Mutating a helical minibinder against an Emdodecavirus baseplate wedge subunit

The starting design is a 66-residue minibinder whose two helices lie against the baseplate wedge subunit of Emdodecavirus, or possibly one domain of it. All structures and binding effects described here are computed predictions, not measurements.

Target: MSSYFSNFPKIKYNDQVVRNIMLRVKILDKVKHDPYAYLPYTVKEGERAEDIAFYYYGSTEYIWLVFLSNKIIDPYFEWPLSENELFLSLAKKYRARAMADMNQTFMTDFEVFNWTMNEARTANIEYYQNGNLKMTPDTYSLSNIALEGWQPIRIFDVENERNENMRNIQLLNNSYAKLADDNIRNLLND

Starting binder: MRKRFSREEMVKIMRALYDLVDDQLELYYRVERGEPLTEEEYRELRELGEKFLELSDEMMRRYYER

Here is the predicted structure of the unmutated complex.
Amino acid sequence: MSSYFSNFPKIKYNDQVVRNIMLRVKILDKVKHDPYAYLPYTVKEGERAEDIAFYYYGSTEYIWLVFLSNKIIDPYFEWPLSENELFLSLAKKYRARAMADMNQTFMTDFEVFNWTMNEARTANIEYYQNGNLKMTPDTYSLSNIALEGWQPIRIFDVENERNENMRNIQLLNNSYAKLADDNIRNLLND
Amino acid sequence: MRKRFSREEMVKIMRALYDLVDDQLELYYRVERGEPLTEEEYRELRELGEKFLELSDEMMRRYYER
């Protein structure tokens, strides 16, 4: 005896749970496979994923959609920091290196932060770059090649560029989300 | 009690969510192609959907606790 779900989705169902599951899976399919479903979005200063989920999708319950749309696996380290959060993060992360380089037993957060971009220091250089070419500071110091065109890329430059790149996310187009929104709302209102 | 949030635990949750997406899509594509699902496979699809929502709720709770 065949299940009356055997030709799903060709069979009309009154089972709200089944319908809601299939509609969510349709959204997940769009997330994975339709590049035209997305619009670029630039995360605002200090904006959090729950703010975007609430503003754009109408509920903080859709944070998973924001993360999955951007292939985020580690929400703590793959979400952009505000300017103040970046300042505090760098001051904490690089304190020991800055103190060792400056021969100090104490440095303020501001002093450590400024050290990460200090052009008079070399201990804050992460790599040297010339166009698409990169080399470590050790390799650079041992090189016999002409050094013209090689620029030092310091800790602040690396960390700030990474943080700014994380601000450029994508959101599922409101038109696709709106077509599924009535159905997502049914899933969430049961 | 004081919960110590672990980055590793959040990453495990996120990877599990992505795996659940793939599992649900596998069954969905069979249906879309017109392949019948058995009663057991239909039950599996429902269970996968419920696990996804439960794990999504857990992700949100841990994210707010950080």

The binder's first helix runs from the target loop around I72 to F77 toward the target helix carrying V25, D29 and K32. Its second helix returns past target I21, R24, W64 and F67. Each variant is compared with the template, meaning the best design so far.

The first variant has L to V at positions 25 and 45. Binder L25 rests against target D29 and K32, and binder L45 against target I21 and M22. With these mutations, predicted binding comes out weaker than for the template. The variant cannot be placed reliably, so its contacts are unknown. Valine is shorter and less suited to a helix than leucine, and either could matter.

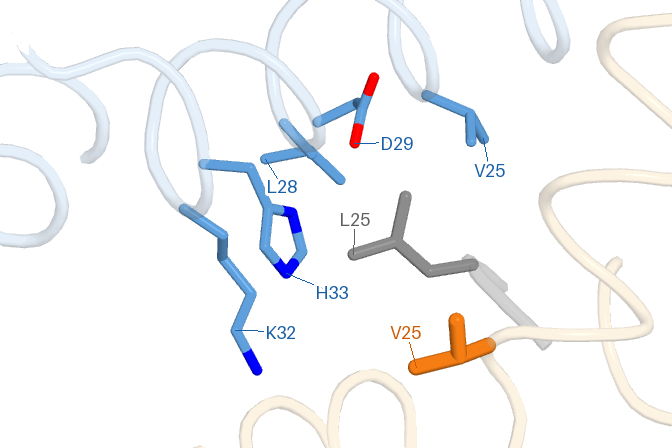
L to V at position 25, overlaid on the template's pose near target D29 and K32, with the old side chain gray, the new one orange and target residues blue. Each close-up shows one of several predicted models, with close polar atoms joined by dashes; a bond that most other predictions lack is treated as absent in the text.

Next come R to A at position 15, which grazes target I73, and Y to V at position 63, which lies against target F67 and P75. The predicted outcome is a steep decline in binding. Again no trustworthy pose emerges, and neither mutation can be singled out.

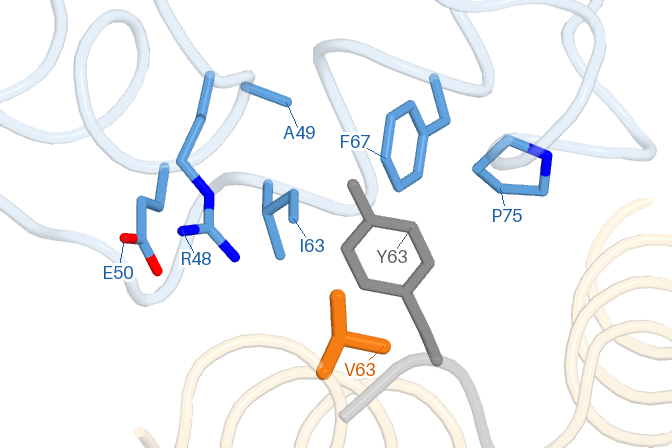
Y to V at position 63, near target F67 and P75.

Another variant combines Q to M at position 24, against target V25, with L to E at position 53, against target R24. Relative to the template, the pair makes the predicted interaction stronger. Binder M24 keeps the contact, while binder E53 forms a salt bridge with target R24. Both look like better chemical matches, a nonpolar chain beside valine and an acid beside arginine, though the credit cannot be divided. This variant becomes the template.

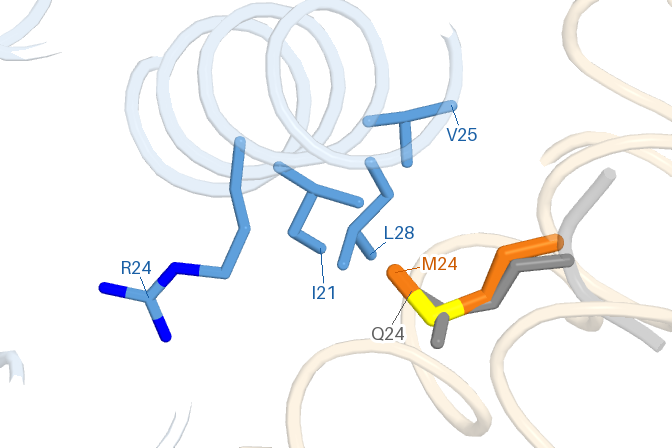
Q to M at position 24, near target V25 and L28.

Now Y becomes D at position 28, and R becomes Q at position 66. Binder Y28 covers target M22, V25, K26 and D29, while binder R66 touches target R48 and Y76 and pairs with E50. Once these mutations are introduced, the modelled interaction weakens. Binder Q66 gives up the salt bridge but hydrogen bonds to target Y76. Binder D28 loses the ring's packing and sits close to target D29, and binder Y29 loses its hydrogen bonds. Repulsion between the acids plausibly contributes.

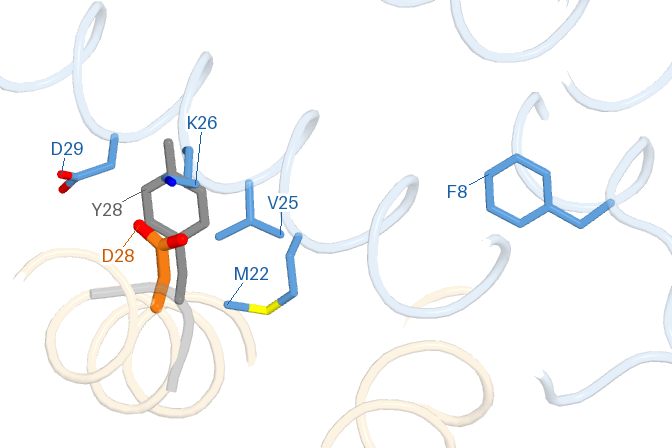
Y to D at position 28, near target V25, K26 and D29.

The next mutations are V to A at position 21, against target L28, and M to A at position 60, against target E61 and I63. If both are applied, binding is predicted to go up sharply. Binder A21 still meets target L28, while binder A60 only brushes target I63. Binder L25 now also reaches target L28, and binder S56 reaches target W64, suggesting that smaller side chains let the helices settle closer. This becomes the template.

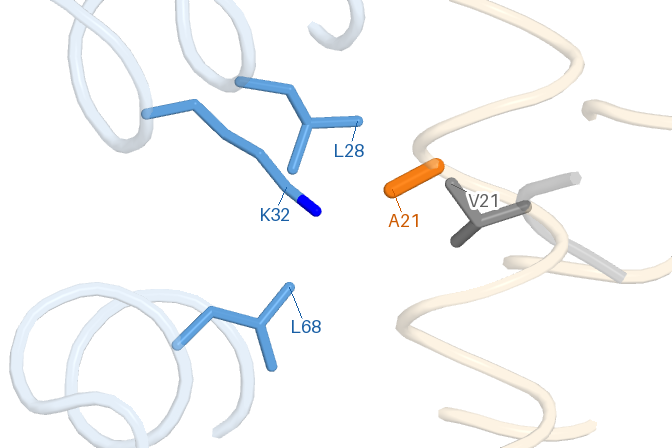
V to A at position 21, near target L28, K32 and L68.

Y to W at position 42 is paired with Y to V at position 63. Binder Y42 contacts target F8 and V18, and binder Y63 contacts target A49, F67, P75 and Y76. With these mutations, predicted binding is about equal to the template's, and the template stays. Binder W42 just skims target I11, while binder V63 retains target F67 and P75. Valine at 63 is therefore tolerable here, and its earlier poor showing may reflect the accompanying mutation or the older template.

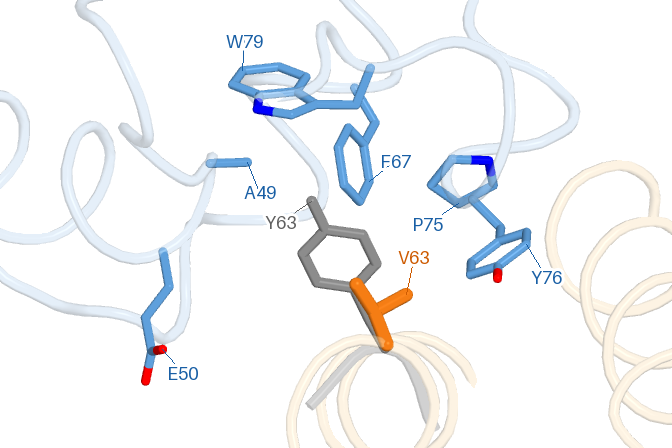
Y to V at position 63, near target F67, P75 and Y76.

The binder next receives R to E at position 7 and R to Q at position 46. Binder R7 forms a salt bridge with target D74 and lies against F77, while binder R46 lies along target V17 and I21. The computed result is a large drop in binding. Binder E7 has no lasting contact, and binder Q46 makes only glancing ones. Replacing the partner of target D74 with another acid is a likely cost, though looser packing at 46 may add to it.

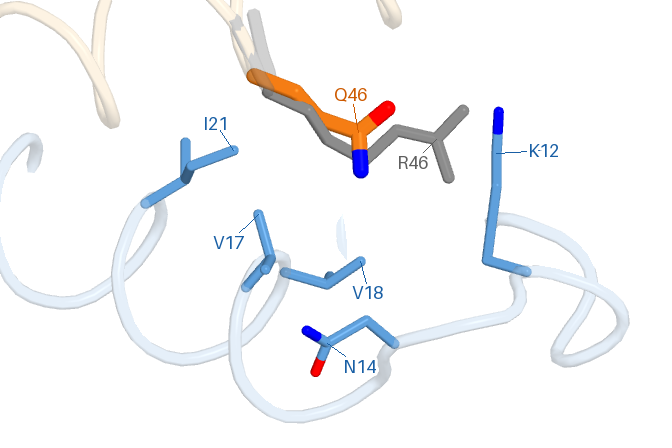
R to Q at position 46, near target V17, V18 and I21.

Then come S to F at position 6, which brushes target Y76, and Y to Q at position 42, which contacts target F8 and V18. Relative to the template, these leave the predicted interaction about as strong, and neither is kept. Binder F6 still only brushes target Y76, and binder Q42 grazes target V18. The ring at 42 appears dispensable in this template.

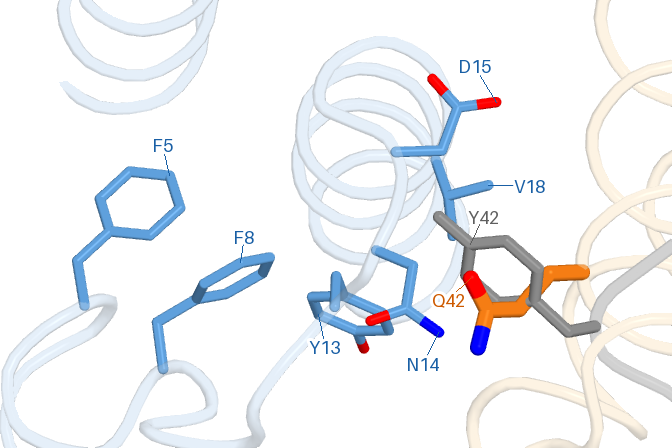
Y to Q at position 42, near target F8 and V18.

The following variant has Y to V at position 18 and V to A at position 31. Binder Y18 nestles against target L68, K71 and I72 and hydrogen bonds to the I72 backbone, while binder V31 touches target M22. Once both are introduced, the predicted interaction weakens. Binder V18 scarcely reaches target L68 and I73, and binder A31 loses steady contact. Both replacements probably leave nonpolar surface uncovered.

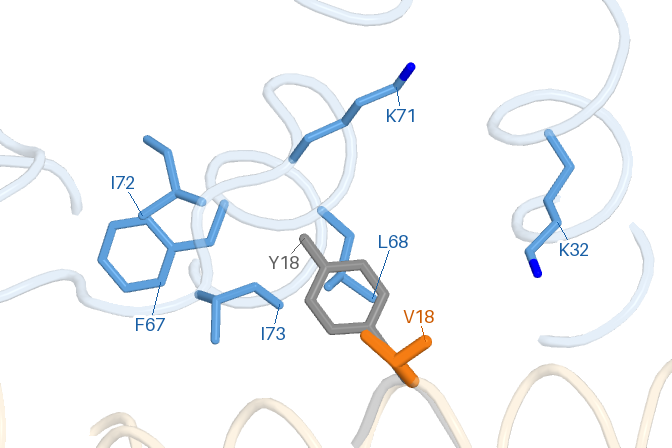
Y to V at position 18, near target L68, K71 and I72.

L to Y at position 25 comes with L to R at position 37. Binder L25 sits among target V25, L28, D29 and K32, and binder L37 grazes target F8. If these are applied, predicted binding falls steeply. Binder Y25 gains a hydrogen bond to target H33 but leaves V25 and L28, while binder R37 holds no steady contact. Binder Y29 also loses target D29. A new hydrogen bond may be poor compensation for disturbed packing.

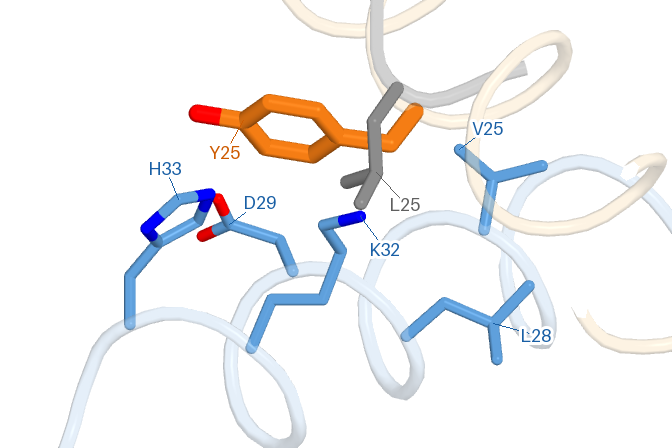
L to Y at position 25, near target L28, D29 and H33.

Next are M to F at position 24, against target V25, and R to E at position 46, against target V17 and I21. With these mutations, predicted binding is much weaker than for the template. No dependable pose is available to explain why. A rigid ring might crowd position 24, and an acid might suit the nonpolar patch by 46 poorly.

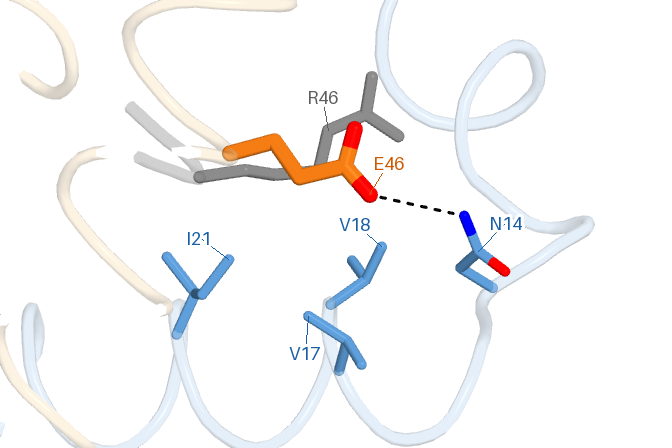
R to E at position 46, near target V17, V18 and I21.

Another variant has R to M at position 46, again starting from contacts with target V17 and I21, and Y to H at position 64, which leans on target E50. The predicted outcome is an improvement in binding. Binder M46 settles against target Y13, V18 and I21, and binder H64 hydrogen bonds to target E50. Methionine plausibly suits that largely nonpolar patch better than arginine, glutamine or glutamate, although the histidine may share the credit. This becomes the template.

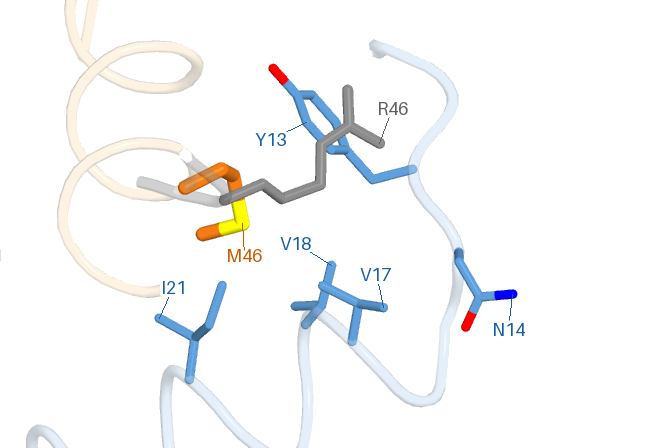
R to M at position 46, near target Y13, V18 and I21.

E to K at position 32 and E to R at position 54 alter binder residues with no regular target contact. Relative to the template, they make little difference to the predicted interaction and are not kept. Binder K32 forms a salt bridge with target D29, while binder R54 stays unengaged. An exposed charge pair may add little because water already satisfies both partners, and binder Y28 also loses a hydrogen bond to target K26.

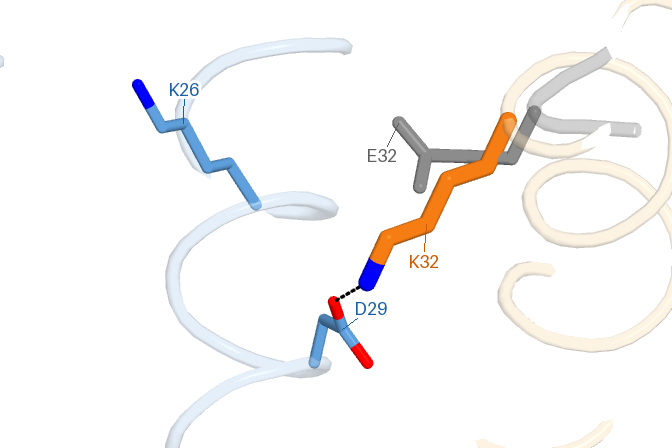
E to K at position 32, near target K26 and D29.

Now P becomes E at position 36, beside target N7, and M becomes L at position 59, against target I63, W64 and F67. Once these are introduced, the modelled interaction stays much the same, so the template stands. Binder E36 lets go of the target, but binder L59 keeps all of methionine's partners, suggesting that either nonpolar chain can serve.

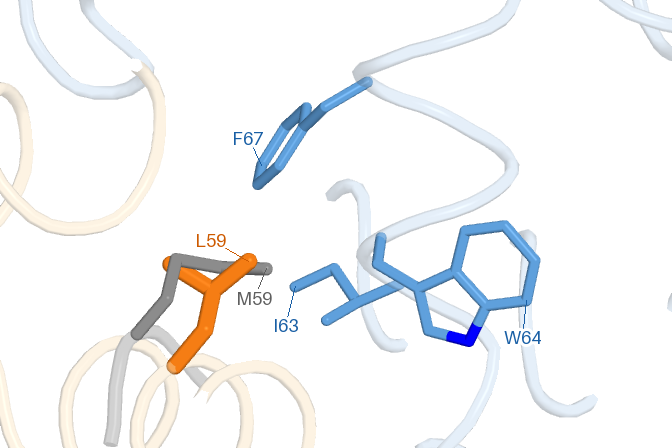
M to L at position 59, near target I63, W64 and F67.

M to L at position 59, facing the same patch, is then paired with L to F at position 45, which lightly touches target I21 and M22. If both are applied, predicted binding stays roughly flat, and neither is carried forward. Binder L59 behaves as before, and binder F45 packs more fully on target I21, M22 and V25. Contacts lost elsewhere, including those of binder R62 and Y63 with target Y76, may offset this.

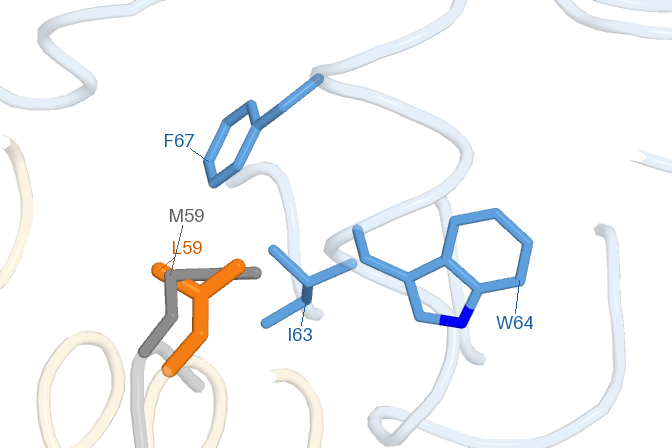
M to L at position 59 in this variant, beside target I63, W64 and F67.

Y to F at position 18 joins L to M at position 37. Binder Y18 packs on target L68, K71 and I72 and hydrogen bonds to the F67 and I72 backbone, while binder L37 touches target F8 and makes a backbone hydrogen bond with N7. With these mutations, predicted binding is close to the template's, and the template stays. Binder M37 loses steady contact. Binder F18 lacks the hydrogen bonds but keeps the packing and adds target I73. Together with the valine variant, this suggests the ring matters more than the hydroxyl.

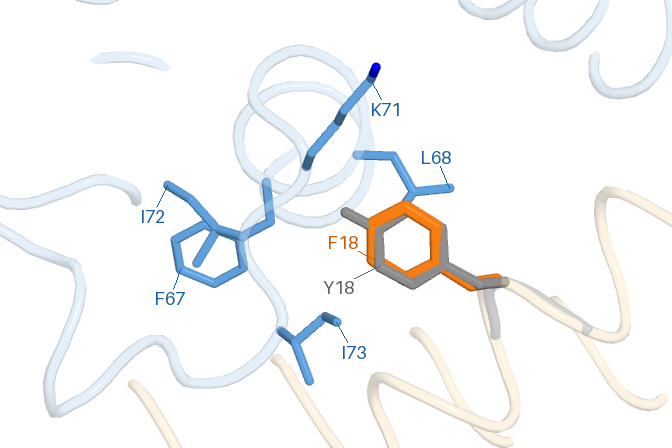
Y to F at position 18, near target L68, I72 and I73.

The binder then receives A to F at position 21, against target L28, and G to F at position 49, which just grazes target I21 and R24. The computed outcome is a severe decline in binding. Binder F21 touches target L28, V31 and K32, and binder F49 touches target I21, R24 and V25, but binder P36 and L37 lose target N7. Despite their added contacts, the rings may prop the helices away from the target.

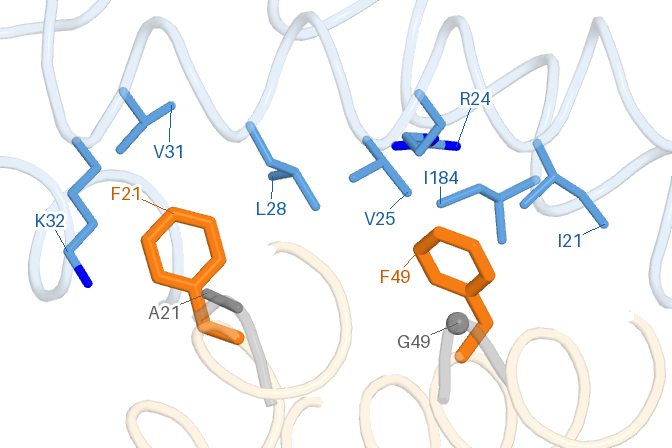
A to F at position 21 and G to F at position 49, near target I21, R24, L28 and K32.

M to R at position 46 and E to L at position 53 restore starting residues. Binder M46 contacts target Y13, V18 and I21, and binder E53 pairs with target R24. Relative to the template, these mutations make the predicted interaction much weaker. Binder R46 trades its packing for a salt bridge with target D15, and binder L53 touches target R24 without a charge pair. This supports the value of M46 and E53 together, without separating them.

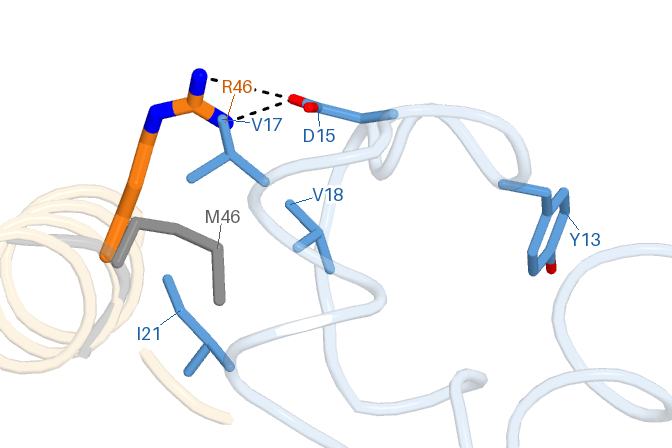
M to R at position 46, near target Y13, D15 and I21.

The best design overall carries V to A at position 21, Q to M at 24, R to M at 46, L to E at 53, M to A at 60 and Y to H at 64. Its interface is modelled with confidence, and it is predicted to bind far better than the starting design.

Final binder: MRKRFSREEMVKIMRALYDLADDMLELYYRVERGEPLTEEEYRELMELGEKFEELSDEMARRYHER

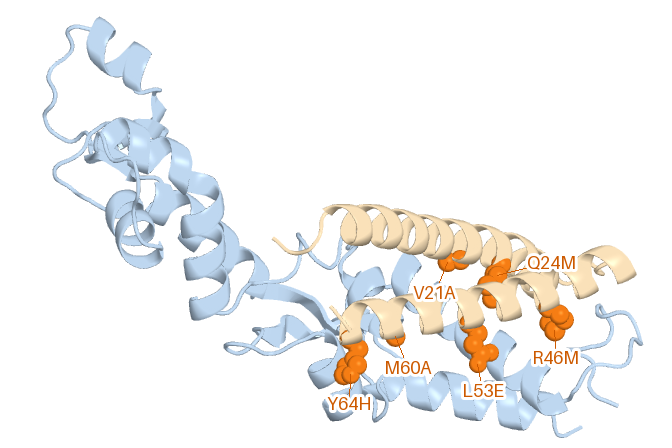
The final complex, with the target pale blue, the binder pale orange and side chains that differ from the start as orange spheres.

For this target, the predictions favor nonpolar packing along both helices, supported by well-placed charges. On the binder, they favor an aromatic ring at 18 against target L68 and I72, leucine at 25, tyrosine at 28, and methionine at 24 and 46. Methionine or leucine serves at 59, against target I63, W64 and F67. Small residues are favored at 21, 49 and 60, with arginine at 7 for target D74, glutamate at 53 for target R24, and histidine at 64 for target E50. Positions 6, 32, 42 and 54 appear more forgiving.

The predictions argue against bulky rings at 21, 24, 25 and 49, against acids at 7, 28 and 46, and against trading nonpolar packing for an extra polar contact. Because the mutations came in pairs, each preference for a single position remains an inference.